# Changes to a minibinder against a YlbF family regulator

The starting design was a helical minibinder of 93 residues, set against the helices of its target, a YlbF family regulator.

Target: MDTGLESGPVLEKTIELCEAIVSQPAFAALRRDIDTFMGDNEAMQLYRDVAEKGQELSFKQQSGAGLTLEDISSFEQQRENLLRNNVARAFIEAQQQLNRVQQNVTRYINKTFELGRVPGPEDFGSCGPECSCGG

Starting binder: NNPFLIIMQNAQRLSPETFQEFRSLSYRLHLARKRIRESPSEEDRREEERVLRELKRLARKYLGVSDRTFDLLQAQGFSIFALIFFFRHFAPN

Co-folded model of the target and the binder:
């Protein structure tokens, strides 16, 4: 079965975009930081502690119980311990940069479909969709 | 293998309804496994199997996580919902 994107100019440019993304230093750093993180028992355990605590709190809410100040304080302390670990912090910072790149690409694609033309910087003014009339 | 990257990217875009579905299924899985440890039964084993199948379906559909990747994460001690929660609610300053 043929698809409209397999051999067209859109697919070609999409592949070029993907190549640009993987060439970004932040993307390469994220890959390296994941490998380092996966081999770092201390960082991995700190991450497991935070993830497990978060899941426990979610289950406590699901059971009908409210969260106490001690529950919240304990989770925040474990989050701080994780962030003090250099391996974990580097991983998290790289994740944030990747998220910003992905959001920006998505913004341009979405705006293109909305406008029916290639967007320029003026189409993303300081008060775009985020600045709805409610606010 | 970089399953964290795929989950990170997609977890932040989950609708509240899909997030709740992951949470509810993970809670059901937790309860079923607790009951099996306390008193094994065919009914609870079928519930565990059914919930895992549904979690894998959601992971494929909403996270782009294959069954193989799902199984590898579980073998390494990572709950799929714990990862979703981490990536949704972890906000650095």
């Amino acid at each position: 079965m043929d698809t409209g994107l397999e051999s067209g100019p859109v697919l070609e440019k999409t592949i070029e975009l993907c190549e640009a993304i993987v060439s970004q230093p932040a993307f390469a750093a994220l890959r390296r930081d994941i490998d380092t993180f996966m081999g770092d028992n201390e960082a991995m355990q700190l991450y497991r502690d935070v993830a497990e605590k978060g899941q426990e709190l979610s289950f406590k809410q699901q059971s009908g119980a409210g969260l106490t100040l001690e529950d919240i304080s304990s989770f925040e302390q474990q989050r701080e311990n994780l962030l003090r670990n250099n391996v974990a912090r580097a991983f998290i910072e790289a994740q944030q940069q990747l998220n910003r790149v992905q959001q920006n690409v998505t913004r341009y694609i979405n705006k293109t479909f909305e406008l029916g033309r290639v967007p320029g910087p003026e189409d993303f003014g300081s008060c775009g969709p985020e600045c709805s009339c409610g606010g | 293998n970089n399953p964290f990257l795929i989950i990170m990217q997609n977890a932040q875009r989950l609708s509240p309804e899909t997030f709740q579905e992951f949470r509810s299924l993970s809670y059901r899985l937790h309860l079923a496994r607790k009951r099996i440890r306390e008193s094994p039964s065919e009914e609870d084993r079928r519930e565990e199997e059914r919930v895992l199948r549904e979690l894998k379906r959601l992971a494929r559909k909403y996270l782009g996580v294959s069954d193989r990747t799902f199984d590898l994460l579980q073998a390494q001690g990572f709950s799929i919902f714990a990862l979703i929660f981490f990536f949704r609610h972890f906000a650095p300053n």

The binder's first helix placed Phe4 against target Met38 and Phe91, while its second lay beside target Ser58, Phe59 and Gln62. Its fifth helix covered the target from Tyr47 to Ser58, flanked by two loop residues, Phe78 and Phe90. All structures and outcomes here are computed predictions, unverified by measurement.

## Serine 24 to histidine, serine 26 to aspartate

With serine 24 changed to histidine and serine 26 to aspartate, predicted binding weakened. Ser24 had hydrogen-bonded to target Gln62, and Ser26 had rested on target Phe59. A carboxylate may suit that aromatic neighbour poorly, but the variant could not be placed reliably.

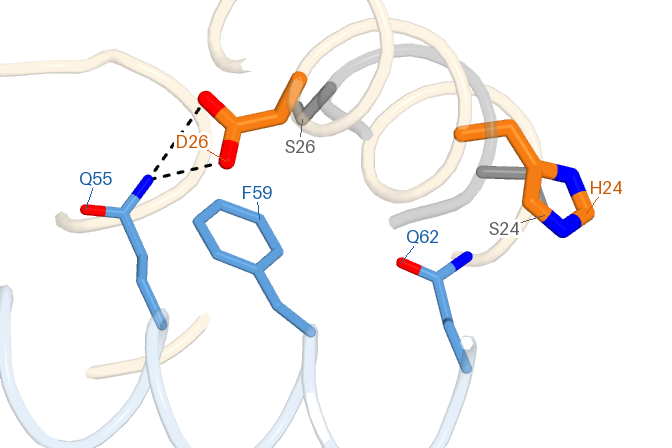
Serine 24 to histidine and serine 26 to aspartate, with old side chains gray, new ones orange, and target Gln55, Phe59 and Gln62 blue. Dashes in these pictures mark polar contacts in a single prediction; only those that persist from model to model count as bonds in the text.

## Phenylalanine 4 to tyrosine, methionine 8 to leucine

The Tyr4 and Leu8 variant's modelled binding roughly paralleled that of the starting design. Both positions kept their partners, while Tyr4 added target Tyr47 and Leu8 added target Asn99. The extra contacts brought no evident benefit, and neither change was kept.

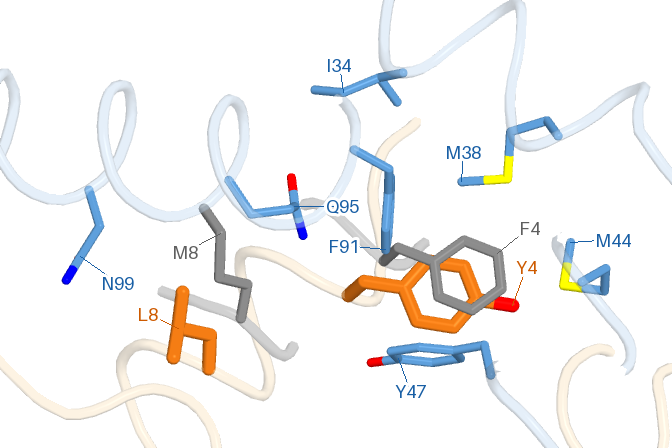
Phenylalanine 4 to tyrosine and methionine 8 to leucine, near target Met38, Tyr47, Phe91 and Gln95.

## Methionine 8 to glutamine, phenylalanine 85 to tryptophan

On this prediction, changing methionine 8 to glutamine and phenylalanine 85 to tryptophan made binding stronger. The larger ring at 85 still covered target Gly54, whose lack of a side chain leaves room, and now reached target Phe75. Gln8 only grazed target Gln95, where methionine had packed, though binder Asn2 gained a hydrogen bond there. The added aromatic contact is a plausible cause, but was not isolated. Both changes were carried forward.

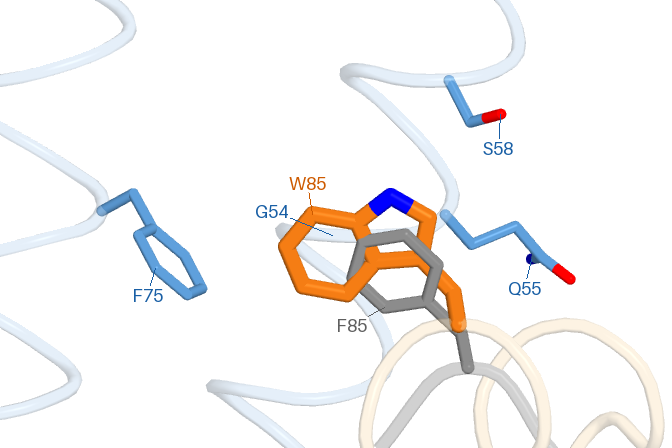
Phenylalanine 85 to tryptophan, near target Gly54 and Phe75.

## Leucine 5 to alanine, phenylalanine 78 to lysine

Benchmarked against the best design so far, the Ala5 and Lys78 variant ranked far lower for predicted binding. Alanine lost leucine's hold on target Leu98 and Asn99. Phe78 had nestled against target Met44, Tyr47 and Arg48, whereas lysine brought a probably repulsive positive charge near that arginine.

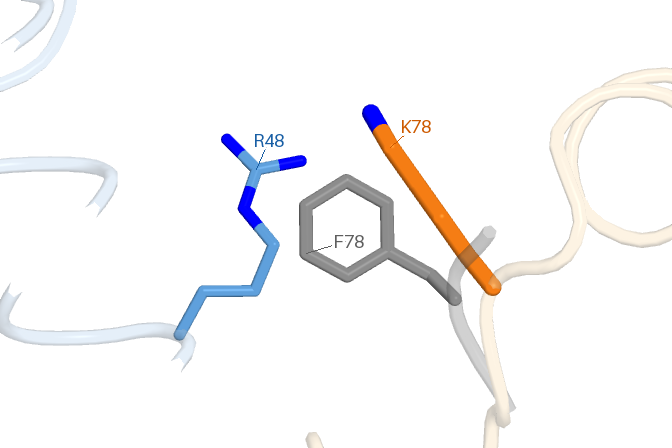
Phenylalanine 78 to lysine beside target Arg48, with the old binder overlaid on the new pose.

## Leucine 5 to lysine, phenylalanine 78 to valine

Following the changes of leucine 5 to lysine and phenylalanine 78 to valine, computed binding was greatly reduced. Lys5 found no stable partner, and the short valine only brushed target Arg48. As in the previous trial, hydrogen bonds to target Arg48 and Gln95 disappeared, suggesting that hydrophobic packing had held nearby polar groups in place.

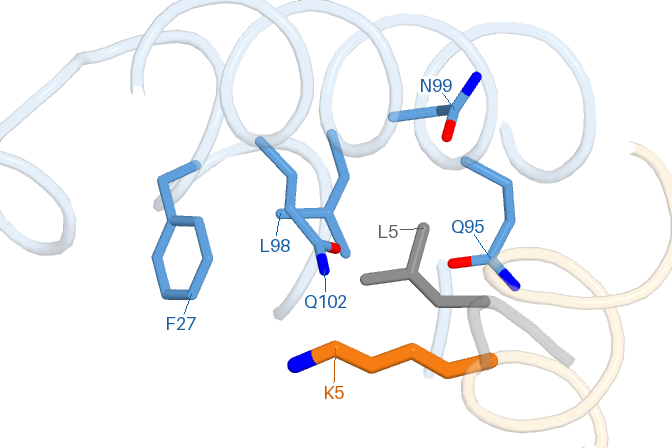
Leucine 5 to lysine, near target Leu98 and Asn99.

## Glutamine 12 to tyrosine, phenylalanine 81 to tyrosine

With glutamine 12 and phenylalanine 81 both changed to tyrosine, predicted binding weakened. Tyr12 settled against target Asn99, and Tyr81 added a hydrogen bond to target Ser58. Elsewhere, binder Asn2 and Ser24 lost their hydrogen bonds, which may have outweighed those gains.

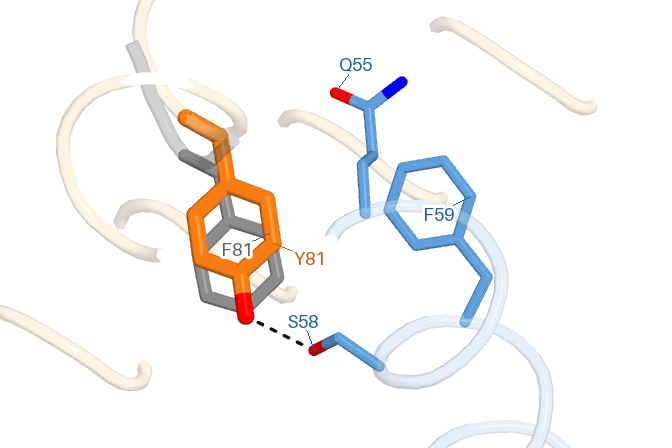
Phenylalanine 81 to tyrosine, near target Gln55, Ser58 and Phe59.

## Phenylalanine 81 to asparagine, phenylalanine 86 to tyrosine

The Asn81 and Tyr86 variant fell far short of the best design so far in modelled binding. Phe81 had covered target Gln55, Ser58 and Phe59, and Phe86 had sat among target Tyr47, Val50, Ala51 and Leu82. Losing one ring or burying a hydroxyl on the other could be costly, but no dependable pose emerged to support either explanation.

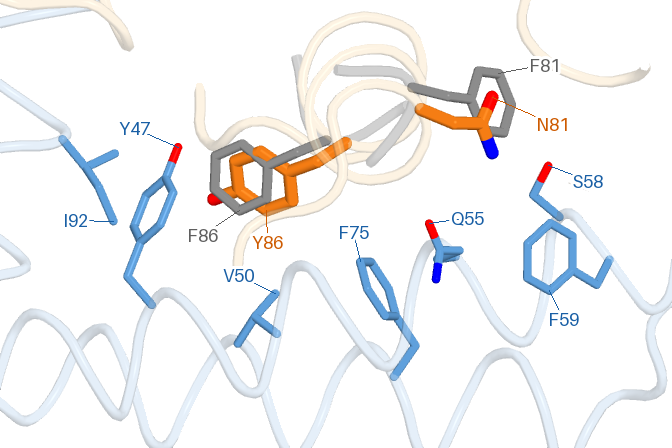
Phenylalanine 81 to asparagine and phenylalanine 86 to tyrosine, near target Tyr47, Val50 and Phe59.

## Arginine 23 to isoleucine, tryptophan 85 to glutamine

On this prediction, changing arginine 23 to isoleucine and tryptophan 85 to glutamine made binding weaker. Isoleucine could not replace arginine's hydrogen bonds to target Ser58 and Gln62. Gln85 bonded to target Ser58 and the Gly54 backbone but no longer reached Phe75. Its new polar contacts apparently did not cover the combined losses.

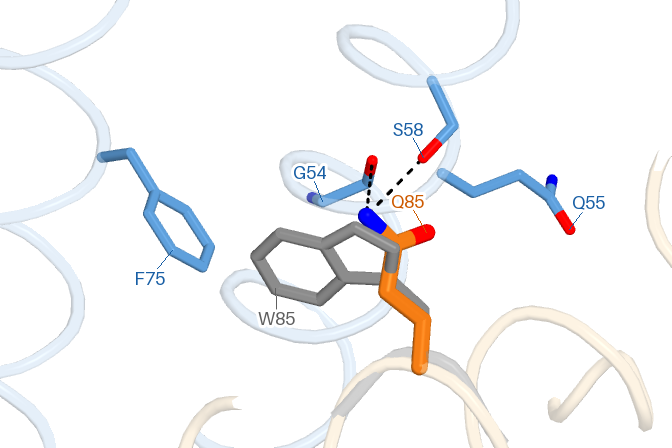
Tryptophan 85 to glutamine, near target Gly54, Ser58 and Phe75.

## Phenylalanine 4 to arginine, phenylalanine 87 to aspartate

Against the best design so far, the Arg4 and Asp87 variant ranked lower for predicted binding. Arg4 hydrogen-bonded to target Tyr47 but gave up the ring's packing against Met38, Tyr47 and Phe91, a largely nonpolar target patch that probably suits a charge poorly. Position 87 made only glancing contact before and after.

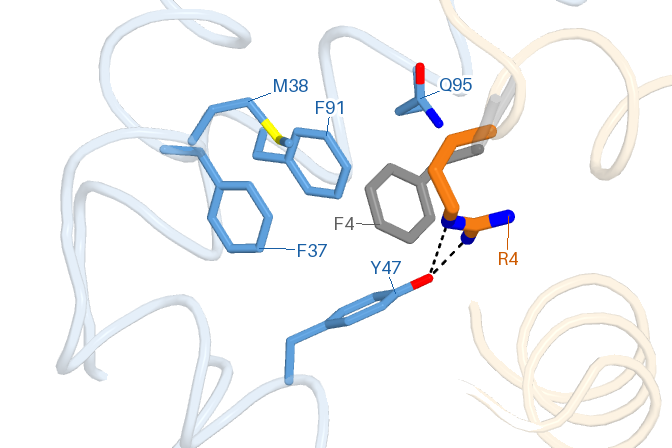
Phenylalanine 4 to arginine, near target Met38, Tyr47 and Phe91.

## Glutamine 9 to isoleucine, phenylalanine 90 to leucine

Following the changes of glutamine 9 to isoleucine and phenylalanine 90 to leucine, computed binding was reduced. Ile9 still touched target Gln102 but lost the hydrogen bond. Leu90 lay against target Phe75 and Arg79, leaving the hydrophobic cluster of Val50, Leu82, Leu83 and Ile92 that the larger ring had reached. Either loss could have mattered.

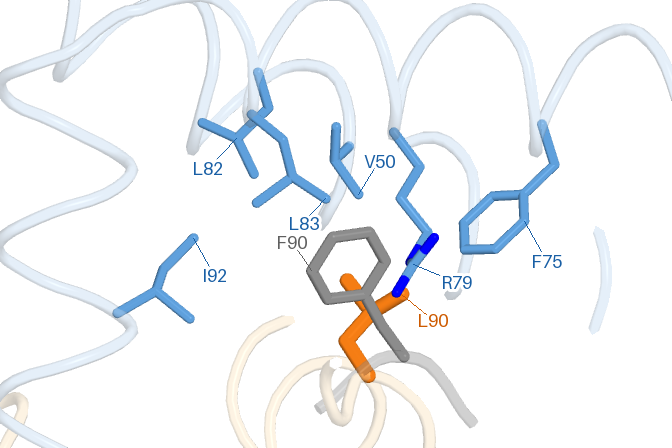
Phenylalanine 90 to leucine, near target Phe75, Arg79, Leu82 and Ile92.

## Arginine 23 to asparagine, serine 26 to threonine

With arginine 23 changed to asparagine and serine 26 to threonine, predicted binding weakened. The shorter Asn23 kept a hydrogen bond to target Ser58 but lost Gln62. Thr26 stayed on target Phe59, while binder Phe81 lost its packing there and on target Gln55, so the cost may have spread beyond the changed positions.

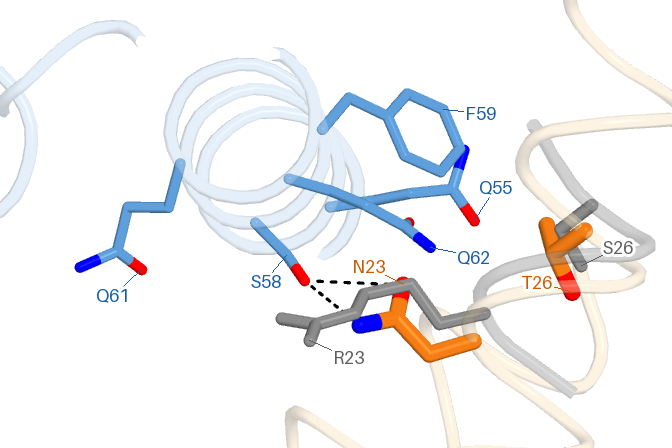
Arginine 23 to asparagine and serine 26 to threonine, near target Ser58, Phe59 and Gln62.

## Serine 24 to glutamine, phenylalanine 78 to serine

The Gln24 and Ser78 variant underperformed the best design so far in modelled binding. Gln24 lost the hydrogen bond to target Gln62. Ser78, probably too small and polar to replace the ring, made no lasting contact, and binder Gln76 again lost its backbone hydrogen bond to target Arg48.

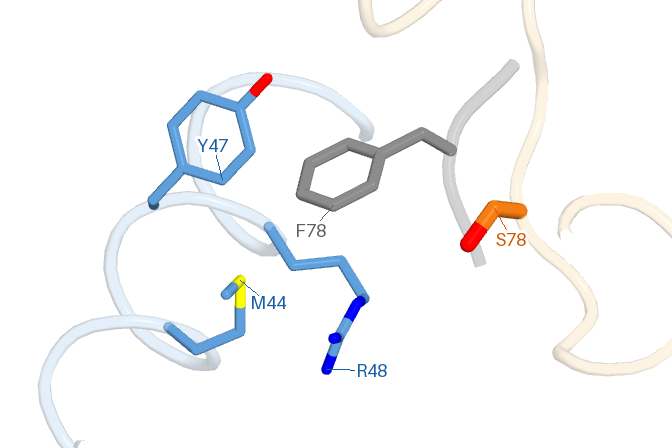
Phenylalanine 78 to serine, near target Met44, Tyr47 and Arg48.

## Arginine 23 to serine, tyrosine 27 to phenylalanine

On this prediction, changing arginine 23 to serine and tyrosine 27 to phenylalanine made binding much weaker. Phe27 preserved the contacts with target Phe59 and Gln62. Ser23 bonded to target Gln62 but lost Ser58, and binder Ser24 lost its own bond to Gln62. This hints that arginine's reach mattered, though the missing tyrosine hydroxyl may have contributed.

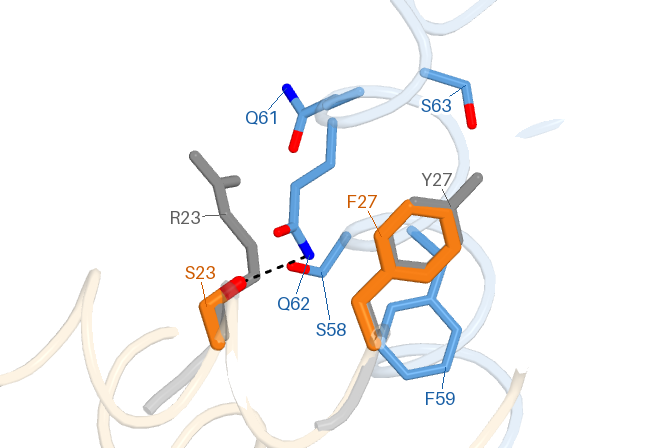
Arginine 23 to serine and tyrosine 27 to phenylalanine, near target Ser58, Phe59 and Gln62.

## Asparagine 1 to leucine, phenylalanine 78 to isoleucine

Benchmarked against the best design so far, the Leu1 and Ile78 variant ranked lower for predicted binding. Position 1 had little contact to lose. Ile78 leaned on target Arg48 but missed Met44 and Tyr47, suggesting that a branched hydrophobic side chain could not stand in for a broad ring.

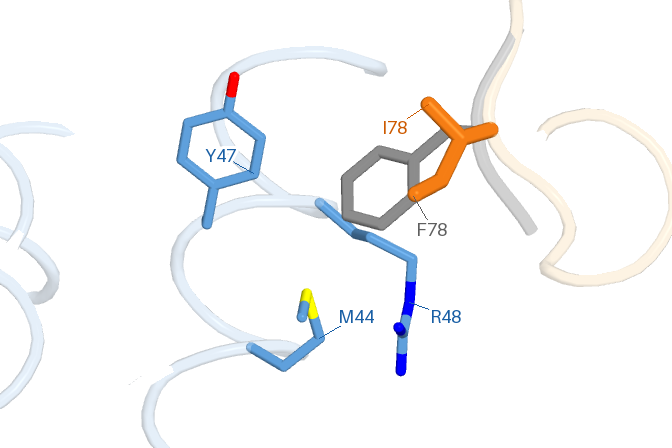
Phenylalanine 78 to isoleucine, near target Met44, Tyr47 and Arg48.

## Phenylalanine 81 to leucine, alanine 82 to arginine

Following the changes of phenylalanine 81 to leucine and alanine 82 to arginine, computed binding was sharply reduced. Ala82 had fitted closely against target Ala51 and Gln55, where arginine may have lacked room, and leucine removed the ring beside target Phe59. The variant's placement was too uncertain to confirm either cause.

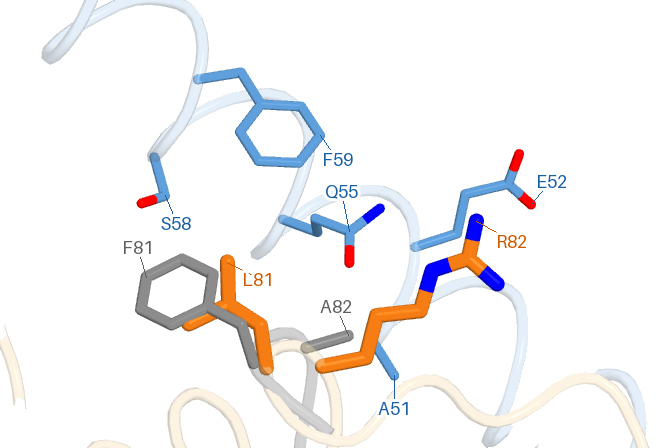
Phenylalanine 81 to leucine and alanine 82 to arginine, near target Ala51, Gln55 and Phe59.

## Arginine 23 to serine, tryptophan 85 to phenylalanine

With arginine 23 changed to serine and tryptophan 85 back to phenylalanine, predicted binding weakened greatly. Ser23 again held target Gln62 without Ser58, and binder Ser24 again lost its hydrogen bond. Phe85 touched target Gly54 and Ser58 but fell short of Phe75. Reduced reach at either position could explain the decline.

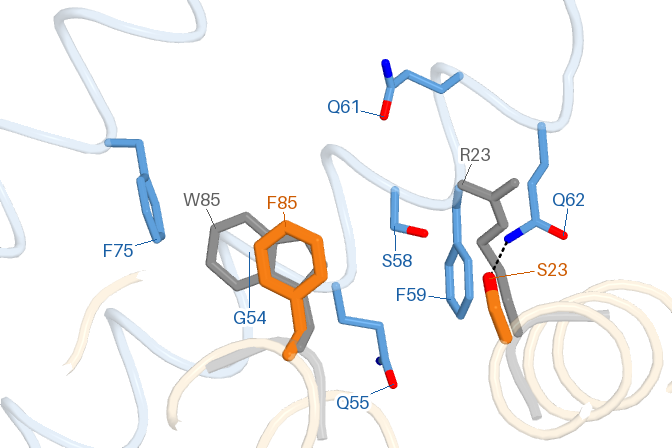
Arginine 23 to serine and tryptophan 85 to phenylalanine, near target Ser58, Gln62 and Phe75.

## Leucine 5 to proline, alanine 82 to leucine

The Pro5 and Leu82 variant trailed the best design so far by a wide margin in modelled binding. No trustworthy pose was found. Proline may have disturbed the first helix where Leu5 had met target Leu98, and Leu82 may have crowded target Ala51 and Gln55.

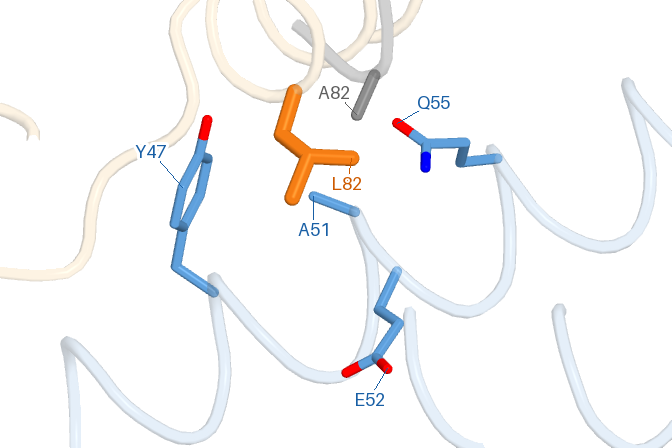
Alanine 82 to leucine, near target Ala51 and Gln55.

## Phenylalanine 86 to methionine, alanine 91 to methionine

On this prediction, changing phenylalanine 86 and alanine 91 to methionine made binding stronger. Met86 kept target Tyr47, Val50 and Ala51 but released Leu82. Ala91 had only skimmed target Gln96, whereas Met91 and its neighbour Pro92 both made backbone hydrogen bonds to target Arg79. A flexible side chain at 86 may have let this loop settle, though the contributions were not separated. Both changes were kept.

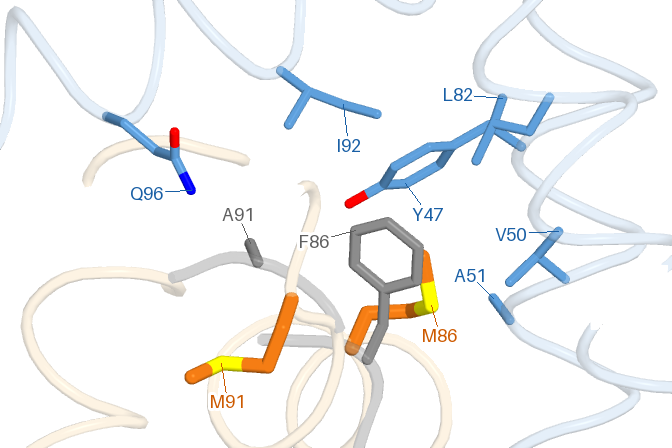
Phenylalanine 86 and alanine 91 to methionine, near target Tyr47, Val50, Ala51 and Gln96.

## The resulting design and the target's preferences

The best design overall combined methionine 8 to glutamine, phenylalanine 85 to tryptophan, phenylalanine 86 to methionine and alanine 91 to methionine. Its predicted binding ranked far above the start, and its interface was modelled with confidence.

Final binder: NNPFLIIQQNAQRLSPETFQEFRSLSYRLHLARKRIRESPSEEDRREEERVLRELKRLARKYLGVSDRTFDLLQAQGFSIFALIWMFRHFMPN

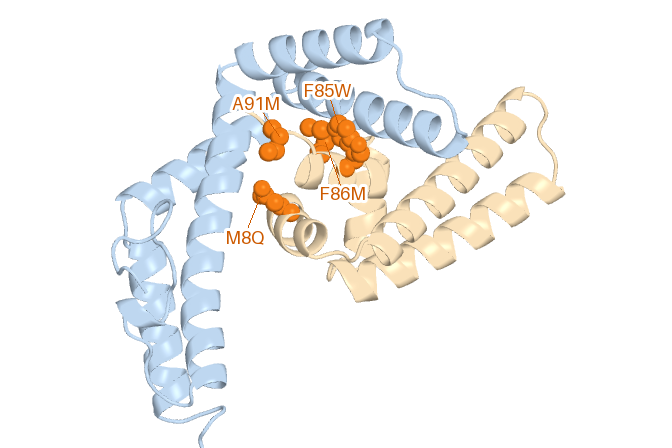
The final complex, with the target pale blue, the binder pale orange and the changed side chains as orange spheres.

Because changes came in pairs, preferences at single positions remain inferences. The predictions favored aromatic binder residues on the target's nonpolar patches: Phe4 on Met38 and Phe91, Phe78 on Met44 and Tyr47, Phe81 beside Phe59, Trp85 across Gly54 to Phe75, and Phe90 among Val50, Leu82, Leu83 and Ile92. Tyrosine appeared tolerable at binder position 4, while leucine suited 5, a small alanine 82, and methionine 86 and 91.

Around that core, they favored polar binder contacts: a long Arg23 spanning target Ser58 and Gln62, a small Ser24 bonded to target Gln62, glutamines at 8, 9 and 12 facing target Gln95, Gln102 and Asn99, and a loop backbone available to target Arg79. They disfavored designs that shrank the aromatic anchors, shortened Arg23, enlarged Ala82, or placed charges against the target's nonpolar patches, including a lysine beside its Arg48.